Side-chain preferences of an antibody Fv modelled against a bacterial ABM domain-containing protein

The surface covered by the antibody was a largely helical face of a bacterial ABM domain-containing protein, bordered by loops and a stretch of strand. Alanines, leucines and a proline gave it nonpolar patches, and among them lay an aspartate, an arginine and a glutamine.

The target sequence was: MNYATIWEFLVPEDQQAAFEAAYGPDGPWARLFAQAPGFLEVRLLRSREQAGRYFTIDRWQSAAAFENFKSSFAGEYQALDQQLEGLASSEVPVGAFEEWPGQEDVR

The starting Fv was: VH: QVQLVQSGAEVKKPGASVKVSCKASGYTFTDRYINWVRQAPGQGLEWMGDILPALNMIQYDKKFQGRVTMTRDTSISTAYMELSRLRSDDTAVYYCARAVIEDSGASSFDVWGQGTTVTVSS VL: DIQMTQSPSFLSASVGDRVTITCRASQGINNLLAWYQQKPEKAPKRLIYAASILSSGVPSRFSGSGSGTEFTLTISSLQPEDFATYYCQQLYLFTYTFGQGTKLEIK

Predicted complex (target, then binder):
């Protein structure tokens, strides 16, 4: 089953452009994840109801693919996370999910 | 619609600096990496570095580190590449290019500037 | 750095021929490879991304294949306007290196 991790962020107005570039599908996170086998995509969602509220959805072919990424790229992950520290005022995990079959195909 | 327009040709003496501009239009300038690539006469393409304008995040190829400075002005959607202490072997066409990440995470340079010829001669 | 080696460096072929240009990476780069065409005095033009996906507006006689370390660009029926130099580029790891180029002459 495809695997997804979801995070919620609250972002101050003056940091939103930087956050969107960093966490968006053309940013440094997407660039890092793309190096790992089994990465599918990053989605960035902006709330229509609450300004400065965002969700990220990171999609993988399997939980094993994500675990292999974490072990293989731990140093790069930590370095990027430190470089982007302070862009959001809140960062909360929503959780990890298995995608229901029949909707998603990497091909 | 998406366009990168570069500044005009430059003639410089050894030891000088050159600053090439790259003005973007037709997309949100701050969201995507701008890359700089050069090509010496009769030679191949050589990546110099990139910048993500929203964050001022910059990477230089080690060959140019210490001589190249990449900057931007987000108010006019313009990226800059400055190369200092010019030598005759810096004579090249300098390109800016936009990176995109397509479905499946694959990056590529989808739009290129027209190029800026820099000639370094005594 | 990841080295990208193109073969051949020069290629001479007739209109209507099928031509194949190869690109070898010094390490695995998944499918994170693009192909560009450059005509004299012009900027490069993207032909193919993700090793095999044709860019919009590129004639269907162009195709790409490969993954890992071995990649090919194929022109199925060579046309006079295909006289150009062709470059591969890896976008797996900075420094984002290009192959040395393949100059295609039409005879």
């Amino acid at each position: 089953m495809n695997y997804a991790t979801i995070w919620e962020f609250l972002v101050p107005e003056d940091q939103q452009a930087a956050f969107e570039a960093a966490y968006g599908p053309d940013g440094p996170w997407a660039r890092l994840f793309a190096q790992a086998p089994g990465f599918l995509e990053v989605r960035l969602l902006r709330s229509r109801e609450q300004a400065g509220r965002y969700f990220t959805i990171d999609r993988w072919q399997s939980a094993a693919a994500f675990e292999n990424f974490k072990s293989s790229f731990a140093g790069e992950y930590q370095a990027l996370d430190q470089q982007l520290e302070g862009l959001a005022s809140s960062e909360v995990p929503v959780g990890a999910f298995e995608e229901w079959p029949g909707q998603e195909d990497v091909r | 619609q998406v366009q990168l327009v570069q500044s005009g040709a430059e003639v410089k003496k050894p030891g000088a600096s050159v600053k090439v501009s790259c003005k973007a239009s037709g997309y949100t300038f701050t969201d995507r990496y701008i890359n700089w690539v050069r090509q010496a006469p009769g030679q191949g393409l050589e990546w110099m570095g990139d910048i993500l304008p929203a964050l001022n995040m910059i990477q230089y190829d080690k060959k140019f580190q210490g001589r190249v400075t990449m900057t931007r002005d987000t108010s006019i959607s313009t990226a800059y590449m400055e190369l200092s202490r010019l030598r005759s072997d810096d004579t090249a066409v300098y390109y800016c290019a936009r990176a995109v990440i397509e479905d499946s995470g694959a990056s590529s340079f989808d739009v290129w500037g027209q190029g800026t010829t820099v000639t370094v001669s005594s | 750095d990841i080295q990208m080696t193109q073969s051949p460096s020069f290629l001479s072929a007739s209109v209507g021929d099928r031509v194949t240009i190869t690109c070898r990476a010094s390490q695995g780069i998944n499918n994170l490879l693009a192909w560009y065409q450059q005509k004299p005095e012009k900027a490069p033009k993207r032909l193919i991304y993700a090793a095999s996906i044709l860019s919009s507006g590129v004639p269907s006689r162009f195709s790409g294949s490969g993954s890992g370390t071995e990649f090919t660009l194929t022109i199925s029926s060579l046309q006079p306007e295909d006289f150009a130099t062709y470059y591969c580029q890896q976008l797996y790891l900075f420094t984002y290196t290009f192959g040395q180029g393949t100059k295609l002459e039409i005879k």

All structures, and all judgements of whether binding rose, fell or held steady, were computed rather than measured. Residues were numbered sequentially along each chain. Each mutant was compared with its parent, the best design up to that point.

In the starting model, target R31 formed a salt bridge with heavy-chain D50 and a hydrogen bond with light-chain Y96, and lay against heavy-chain Y33 and I101. Target D26 engaged heavy-chain R32 and I101, while target Q35 met light-chain N30 and Y92. Heavy-chain L52, L55 and M57 covered the nonpolar patch around target P28.

The predicted binding call for heavy-chain G105H with light-chain L32D was a large loss. In the parent, the CDR-H3 glycine grazed target A34, F39 and L40, and the CDR-L1 leucine rested on target A34. The mutant could not be placed reliably, so its contacts were unknown. Crowding by histidine and a charge against a nonpolar surface were both plausible causes. The parent was kept.

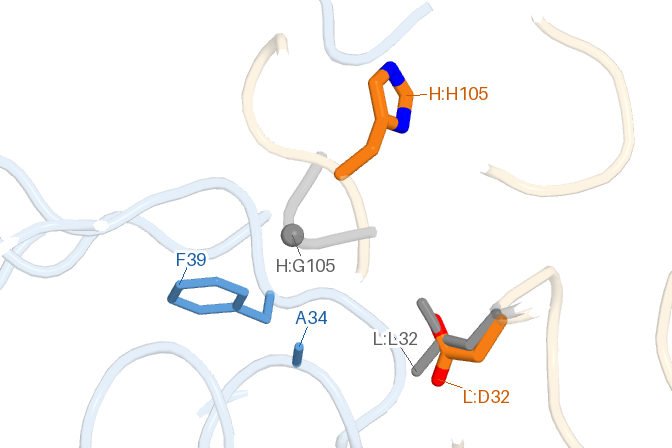
Heavy-chain G105H and light-chain L32D are laid onto the parent's pose near target A34 and F39, with old side chains gray, new ones orange and target residues blue. Dashes in these pictures mark polar contacts in a single prediction; the discussion ignores those that don't recur across predictions.

Heavy-chain R32Y with G105V left predicted binding about unchanged. The CDR-H1 tyrosine still lay against target D26, without the salt bridge, and the valine only brushed target A34. Heavy-chain S104 gained contact with target E41, while heavy-chain Y33 lost target G27. The salt bridge appeared dispensable, although compensation could not be excluded. Neither swap was retained.

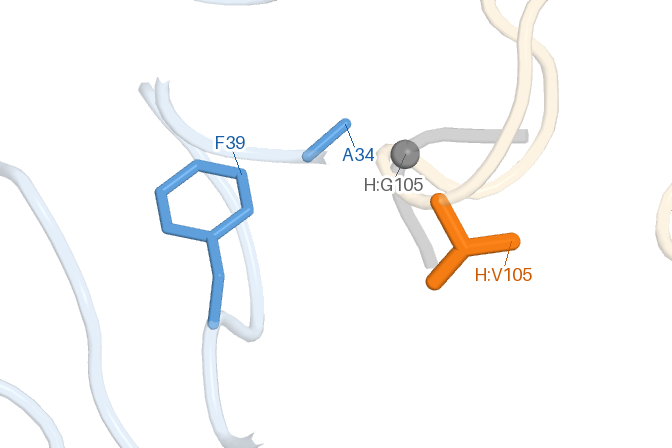
Heavy-chain G105V is shown with target A34 and F39.

Following heavy-chain S107I and light-chain L93G, the complex showed improved binding in the model. The CDR-H3 serine had made no lasting contact, whereas isoleucine reached target R31 and A34. In CDR-L3, a leucine that skimmed target Q35 gave way to a glycine whose backbone hydrogen-bonded to it. Heavy-chain Y33 also gained a hydrogen bond to target R31. Added nonpolar packing, a more adaptable backbone or both could have been responsible. This mutant became the parent.

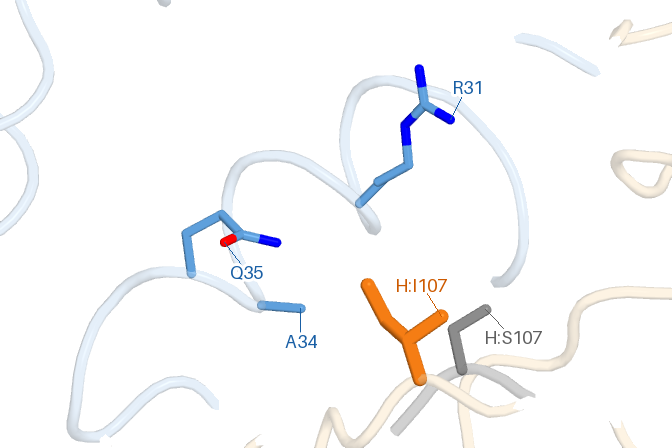
Heavy-chain S107I is shown with target R31, A34 and Q35.

For light-chain G93T with Y96E, the computed binding call was a loss. Threonine gave up the backbone hydrogen bond to target Q35, while glutamate formed a salt bridge with target R31, which the tyrosine had only lightly touched in this parent. A second acid may have offered little to an arginine already paired with heavy-chain D50, but the two swaps were not separated. Both were dropped.

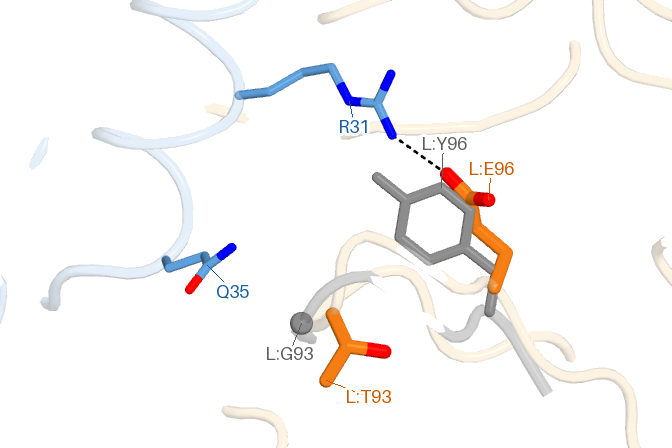
Light-chain Y96E and G93T are shown with target R31 and Q35.

Heavy-chain D103Y strengthened predicted binding to the target. The CDR-H3 aspartate had sat close to target E41, bringing two negative charges together. Tyrosine instead lay against target L40 and E41, so the swap probably both relieved repulsion and supplied a broad surface for packing on the strand. It was carried forward.

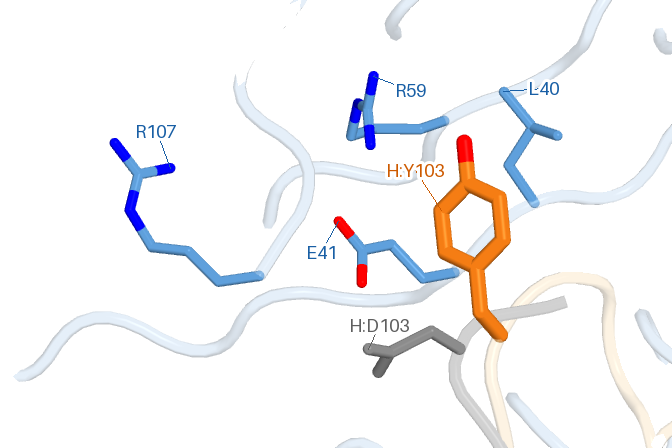
Heavy-chain D103Y is shown with target L40, E41, R59 and R107.

Following heavy-chain V100G and light-chain F94Y, modelled binding was severely impaired. Heavy-chain position 100, in CDR-H3, stayed in marginal contact with target D26. The CDR-L3 phenylalanine had touched target R31 and L32, but tyrosine kept only R31, and neighbouring light-chain G93 lost its hydrogen bond to target Q35. Glycine may have loosened CDR-H3, or the hydroxyl may have displaced CDR-L3, though the contacts hardly explained so large a loss. The parent stood.

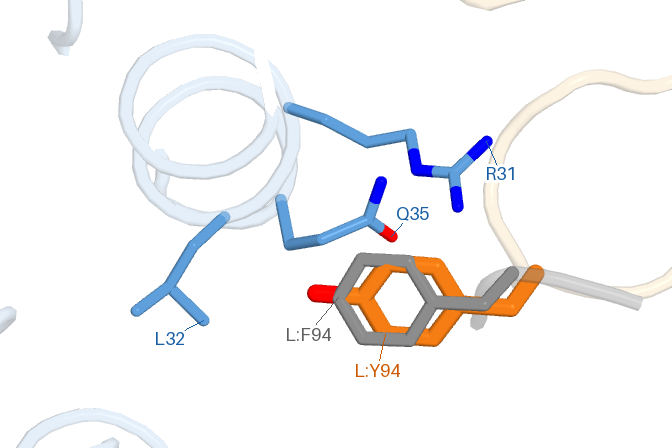
Light-chain F94Y is shown with target R31, L32 and Q35.

The predicted binding call for heavy-chain A54G with S104G was a gain. Position 54, in CDR-H2, still only grazed target A18 and A21, and position 104, in CDR-H3, kept its backbone-to-backbone hydrogen bond with target L40. New contacts arose elsewhere: heavy-chain L52 met target A21, heavy-chain L55 met target P28 as heavy-chain Y33 left it, and light-chain F94 met target Q35. Trimming one or both side chains may have let the loops settle closer. Both swaps entered the parent.

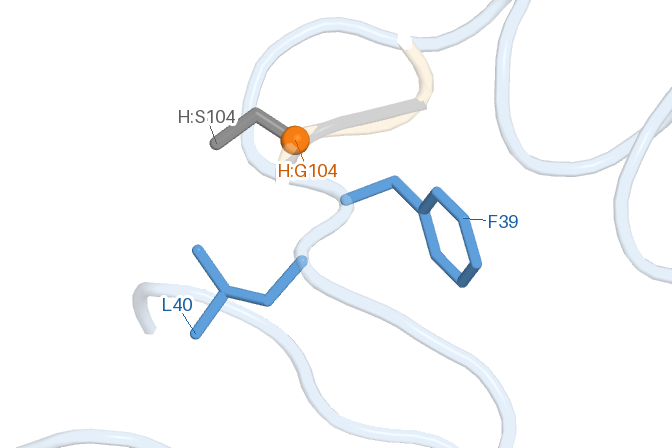
Heavy-chain S104G is shown with target F39 and L40.

Heavy-chain Y33A weakened computed binding. The CDR-H1 tyrosine had covered target G27 and R31 and hydrogen-bonded to the arginine, whereas alanine made no persistent contact. Light-chain Y96 gained packing on target R31, but light-chain F94 lost target L32 and Q35. The ring, its hydroxyl or both therefore seemed to matter, and tyrosine was kept.

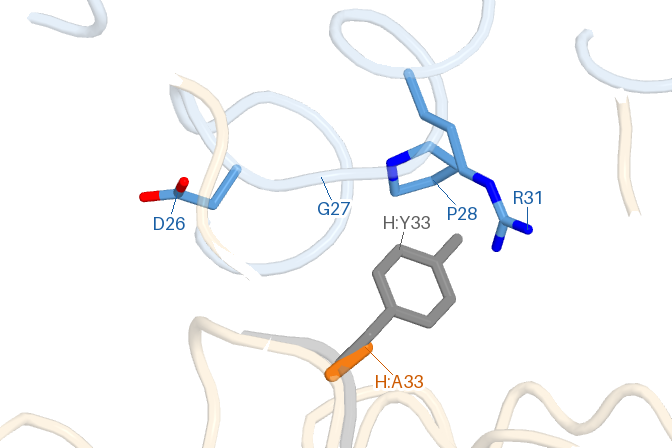
Heavy-chain Y33A is shown with target D26, G27, P28 and R31.

Following heavy-chain D50W and L55F, both in CDR-H2, the complex showed greatly impaired predicted binding. Tryptophan lay against target R31 but could not replace the salt bridge. Phenylalanine kept target L84 and reached L87, while giving up the leucine's contacts with target A18, A22 and P28. Depriving the arginine of its counter-charge was a likely cost, although this pair could not establish it. Neither swap was kept.

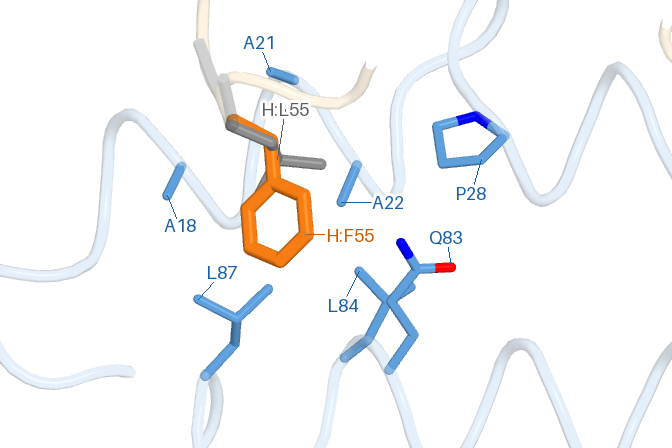
Heavy-chain L55F is shown with target A18, A22, P28, L84 and L87 and their neighbours.

The modelled binding call for light-chain F94V was essentially no change. Phenylalanine had rested on target R31, L32 and Q35, and valine held none of them steadily. The ring thus appeared to add little net benefit despite its contacts. The parent retained phenylalanine.

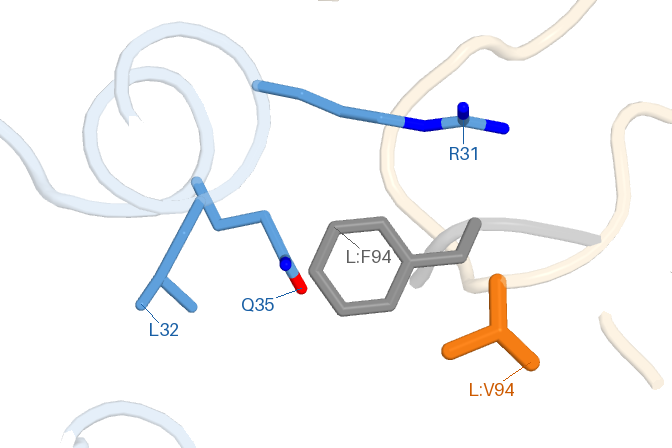
Light-chain F94V is shown with target R31, L32 and Q35.

Heavy-chain G54L was predicted to weaken binding. Leucine pressed on target A17, A18 and A21, where glycine had scarcely made contact. However, heavy-chain L52 lost target A21, heavy-chain L55 lost target P28, and heavy-chain Y33 lost its hydrogen bond to target R31. The larger side chain probably propped the antibody away from this alanine-rich helix at its neighbours' expense. Glycine stayed.

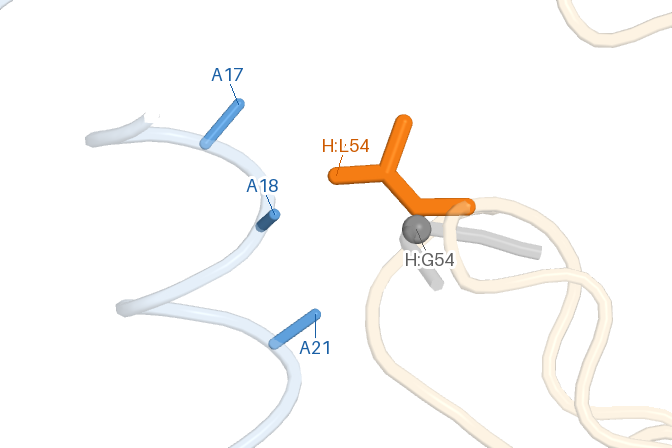
Heavy-chain G54L is shown with target A17, A18 and A21.

Following heavy-chain L55F and light-chain G93S, computed binding was about the same. Phenylalanine shifted from target A18, A22 and P28 to lie on Q83, L84 and L87. Serine lost the backbone hydrogen bond to target Q35, and light-chain Y96 lost its bond to target R31. New packing by heavy-chain Y33 on target P28 and heavy-chain I107 on target R31 may have compensated. The tolerance of L55F here pointed to D50W as the likelier cause of the earlier loss. The parent was unchanged.

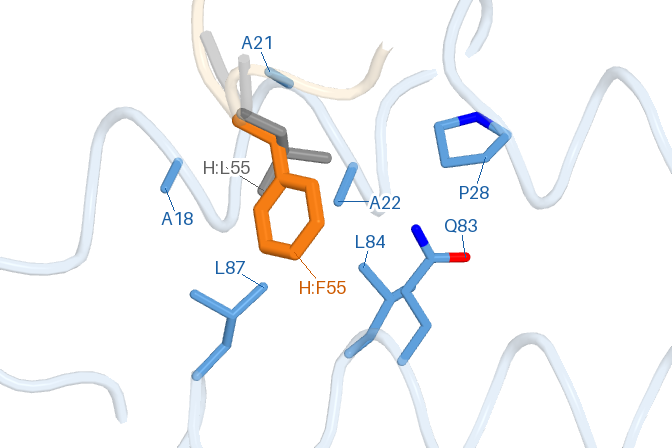
Heavy-chain L55F is shown among target residues including A18, A22, P28, Q83, L84 and L87.

For heavy-chain D50F with L55F, the predicted binding call was a large loss. The parent's aspartate had paired with target R31, and its leucine had spanned target A18, A22, P28 and L84, but no dependable arrangement emerged for the mutant. The outcome was again consistent with a need for an acid, or at least no bulky aromatic ring, opposite the arginine. Both swaps were set aside.

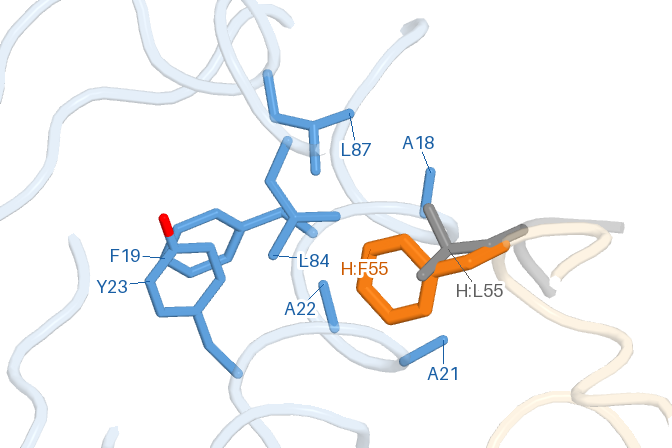
Heavy-chain L55F is laid onto the parent's pose near target residues including A18, A22, L84 and L87.

Heavy-chain G104A left modelled binding about unchanged. The backbone hydrogen bond to target L40 persisted, although light-chain F94 lost contact with target L32. Serine, glycine and alanine had all supported this bond, suggesting that it did not require glycine. The swap was not adopted.

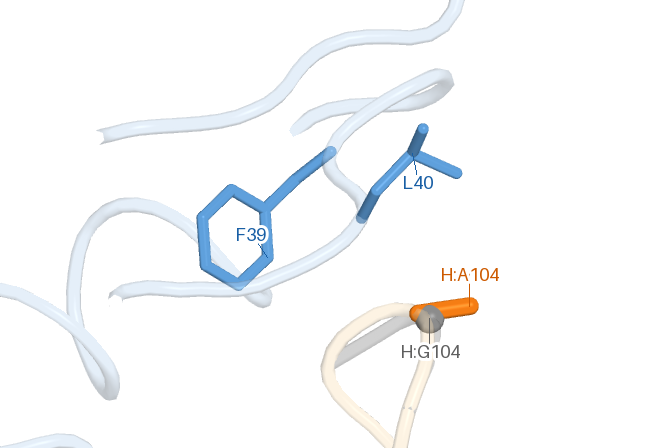
Heavy-chain G104A is shown with target F39 and L40.

Following heavy-chain V100T and light-chain I53R, the complex showed much the same predicted binding. Threonine, branched like valine, kept the faint contact with target D26. Neither isoleucine nor arginine at the CDR-L2 position engaged the target steadily, which probably explained why the added charge was tolerated. The parent was kept.

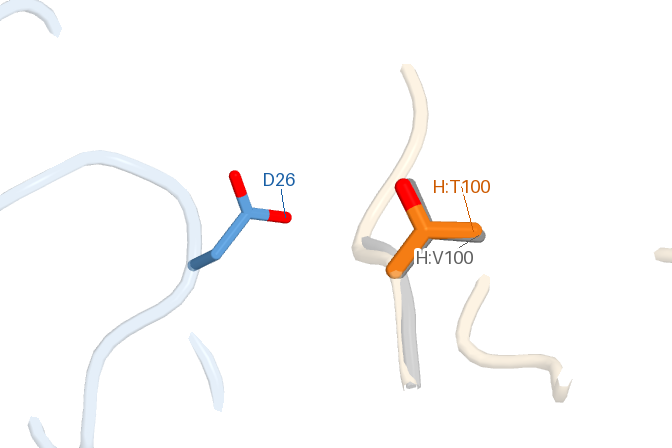
Heavy-chain V100T is shown with target D26.

The computed binding call for heavy-chain R32H with G105E was a large loss. Histidine stayed against target D26 without the salt bridge, and glutamate only brushed target A34. Heavy-chain L55 lost packing on target P28, heavy-chain I107 on target A34, and light-chain Y92 on target Q35. Because the mutant carrying R32Y had tolerated losing the same salt bridge, glutamate in a close, largely nonpolar spot was the more plausible cause. Neither swap was retained.

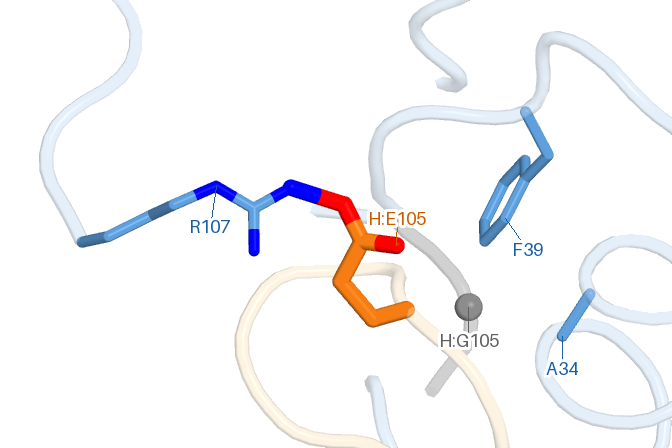
Heavy-chain G105E is shown with target A34, F39 and R107.

The best design of the series carried heavy-chain A54G, D103Y, S104G and S107I together with light-chain L93G. It ranked far above the start in predicted binding, and its interface was modelled with confidence. In that model, heavy-chain Y103 also reached target D105 and R107, hydrogen-bonding to the aspartate.

Its sequence was: VH: QVQLVQSGAEVKKPGASVKVSCKASGYTFTDRYINWVRQAPGQGLEWMGDILPGLNMIQYDKKFQGRVTMTRDTSISTAYMELSRLRSDDTAVYYCARAVIEYGGAISFDVWGQGTTVTVSS VL: DIQMTQSPSFLSASVGDRVTITCRASQGINNLLAWYQQKPEKAPKRLIYAASILSSGVPSRFSGSGSGTEFTLTISSLQPEDFATYYCQQLYGFTYTFGQGTKLEIK

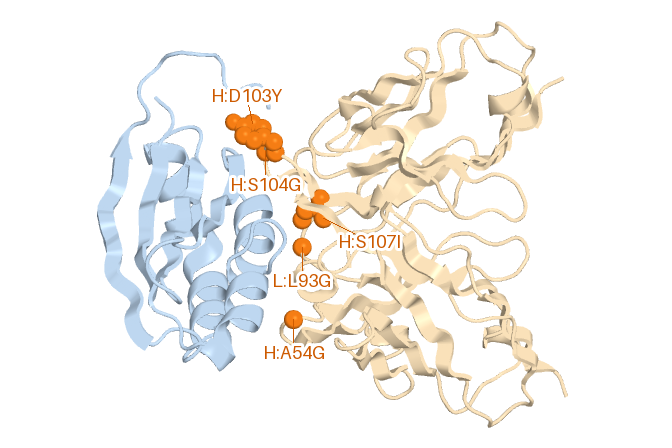
The whole final complex is shown with the target pale blue, the binder pale orange and side chains that differ from the start as orange spheres.

Overall, the predictions favored a binder that surrounded target R31, with an acid at heavy-chain 50 and tyrosines at heavy-chain 33 and light-chain 96. Beside target L40 and E41, they preferred tyrosine to aspartate at heavy-chain 103, followed by a small residue at 104 whose backbone bonded to the strand. Nonpolar side chains at heavy-chain 52, 55 and 57 covered the patch around target P28, with position 54 best kept small, while heavy-chain R32 and I101 held target D26. Isoleucine at heavy-chain 107 and glycine at light-chain 93 were favored as a pair near target A34 and Q35.

The predictions argued against shortening heavy-chain Y33 to alanine or adding bulk at heavy-chain 54. On the less direct evidence of paired swaps, they also disfavored aromatic rings at heavy-chain 50 and histidine or glutamate at heavy-chain 105, and cast doubt on glycine at heavy-chain 100, tyrosine at light-chain 94 and acids at light-chain 32 or 96.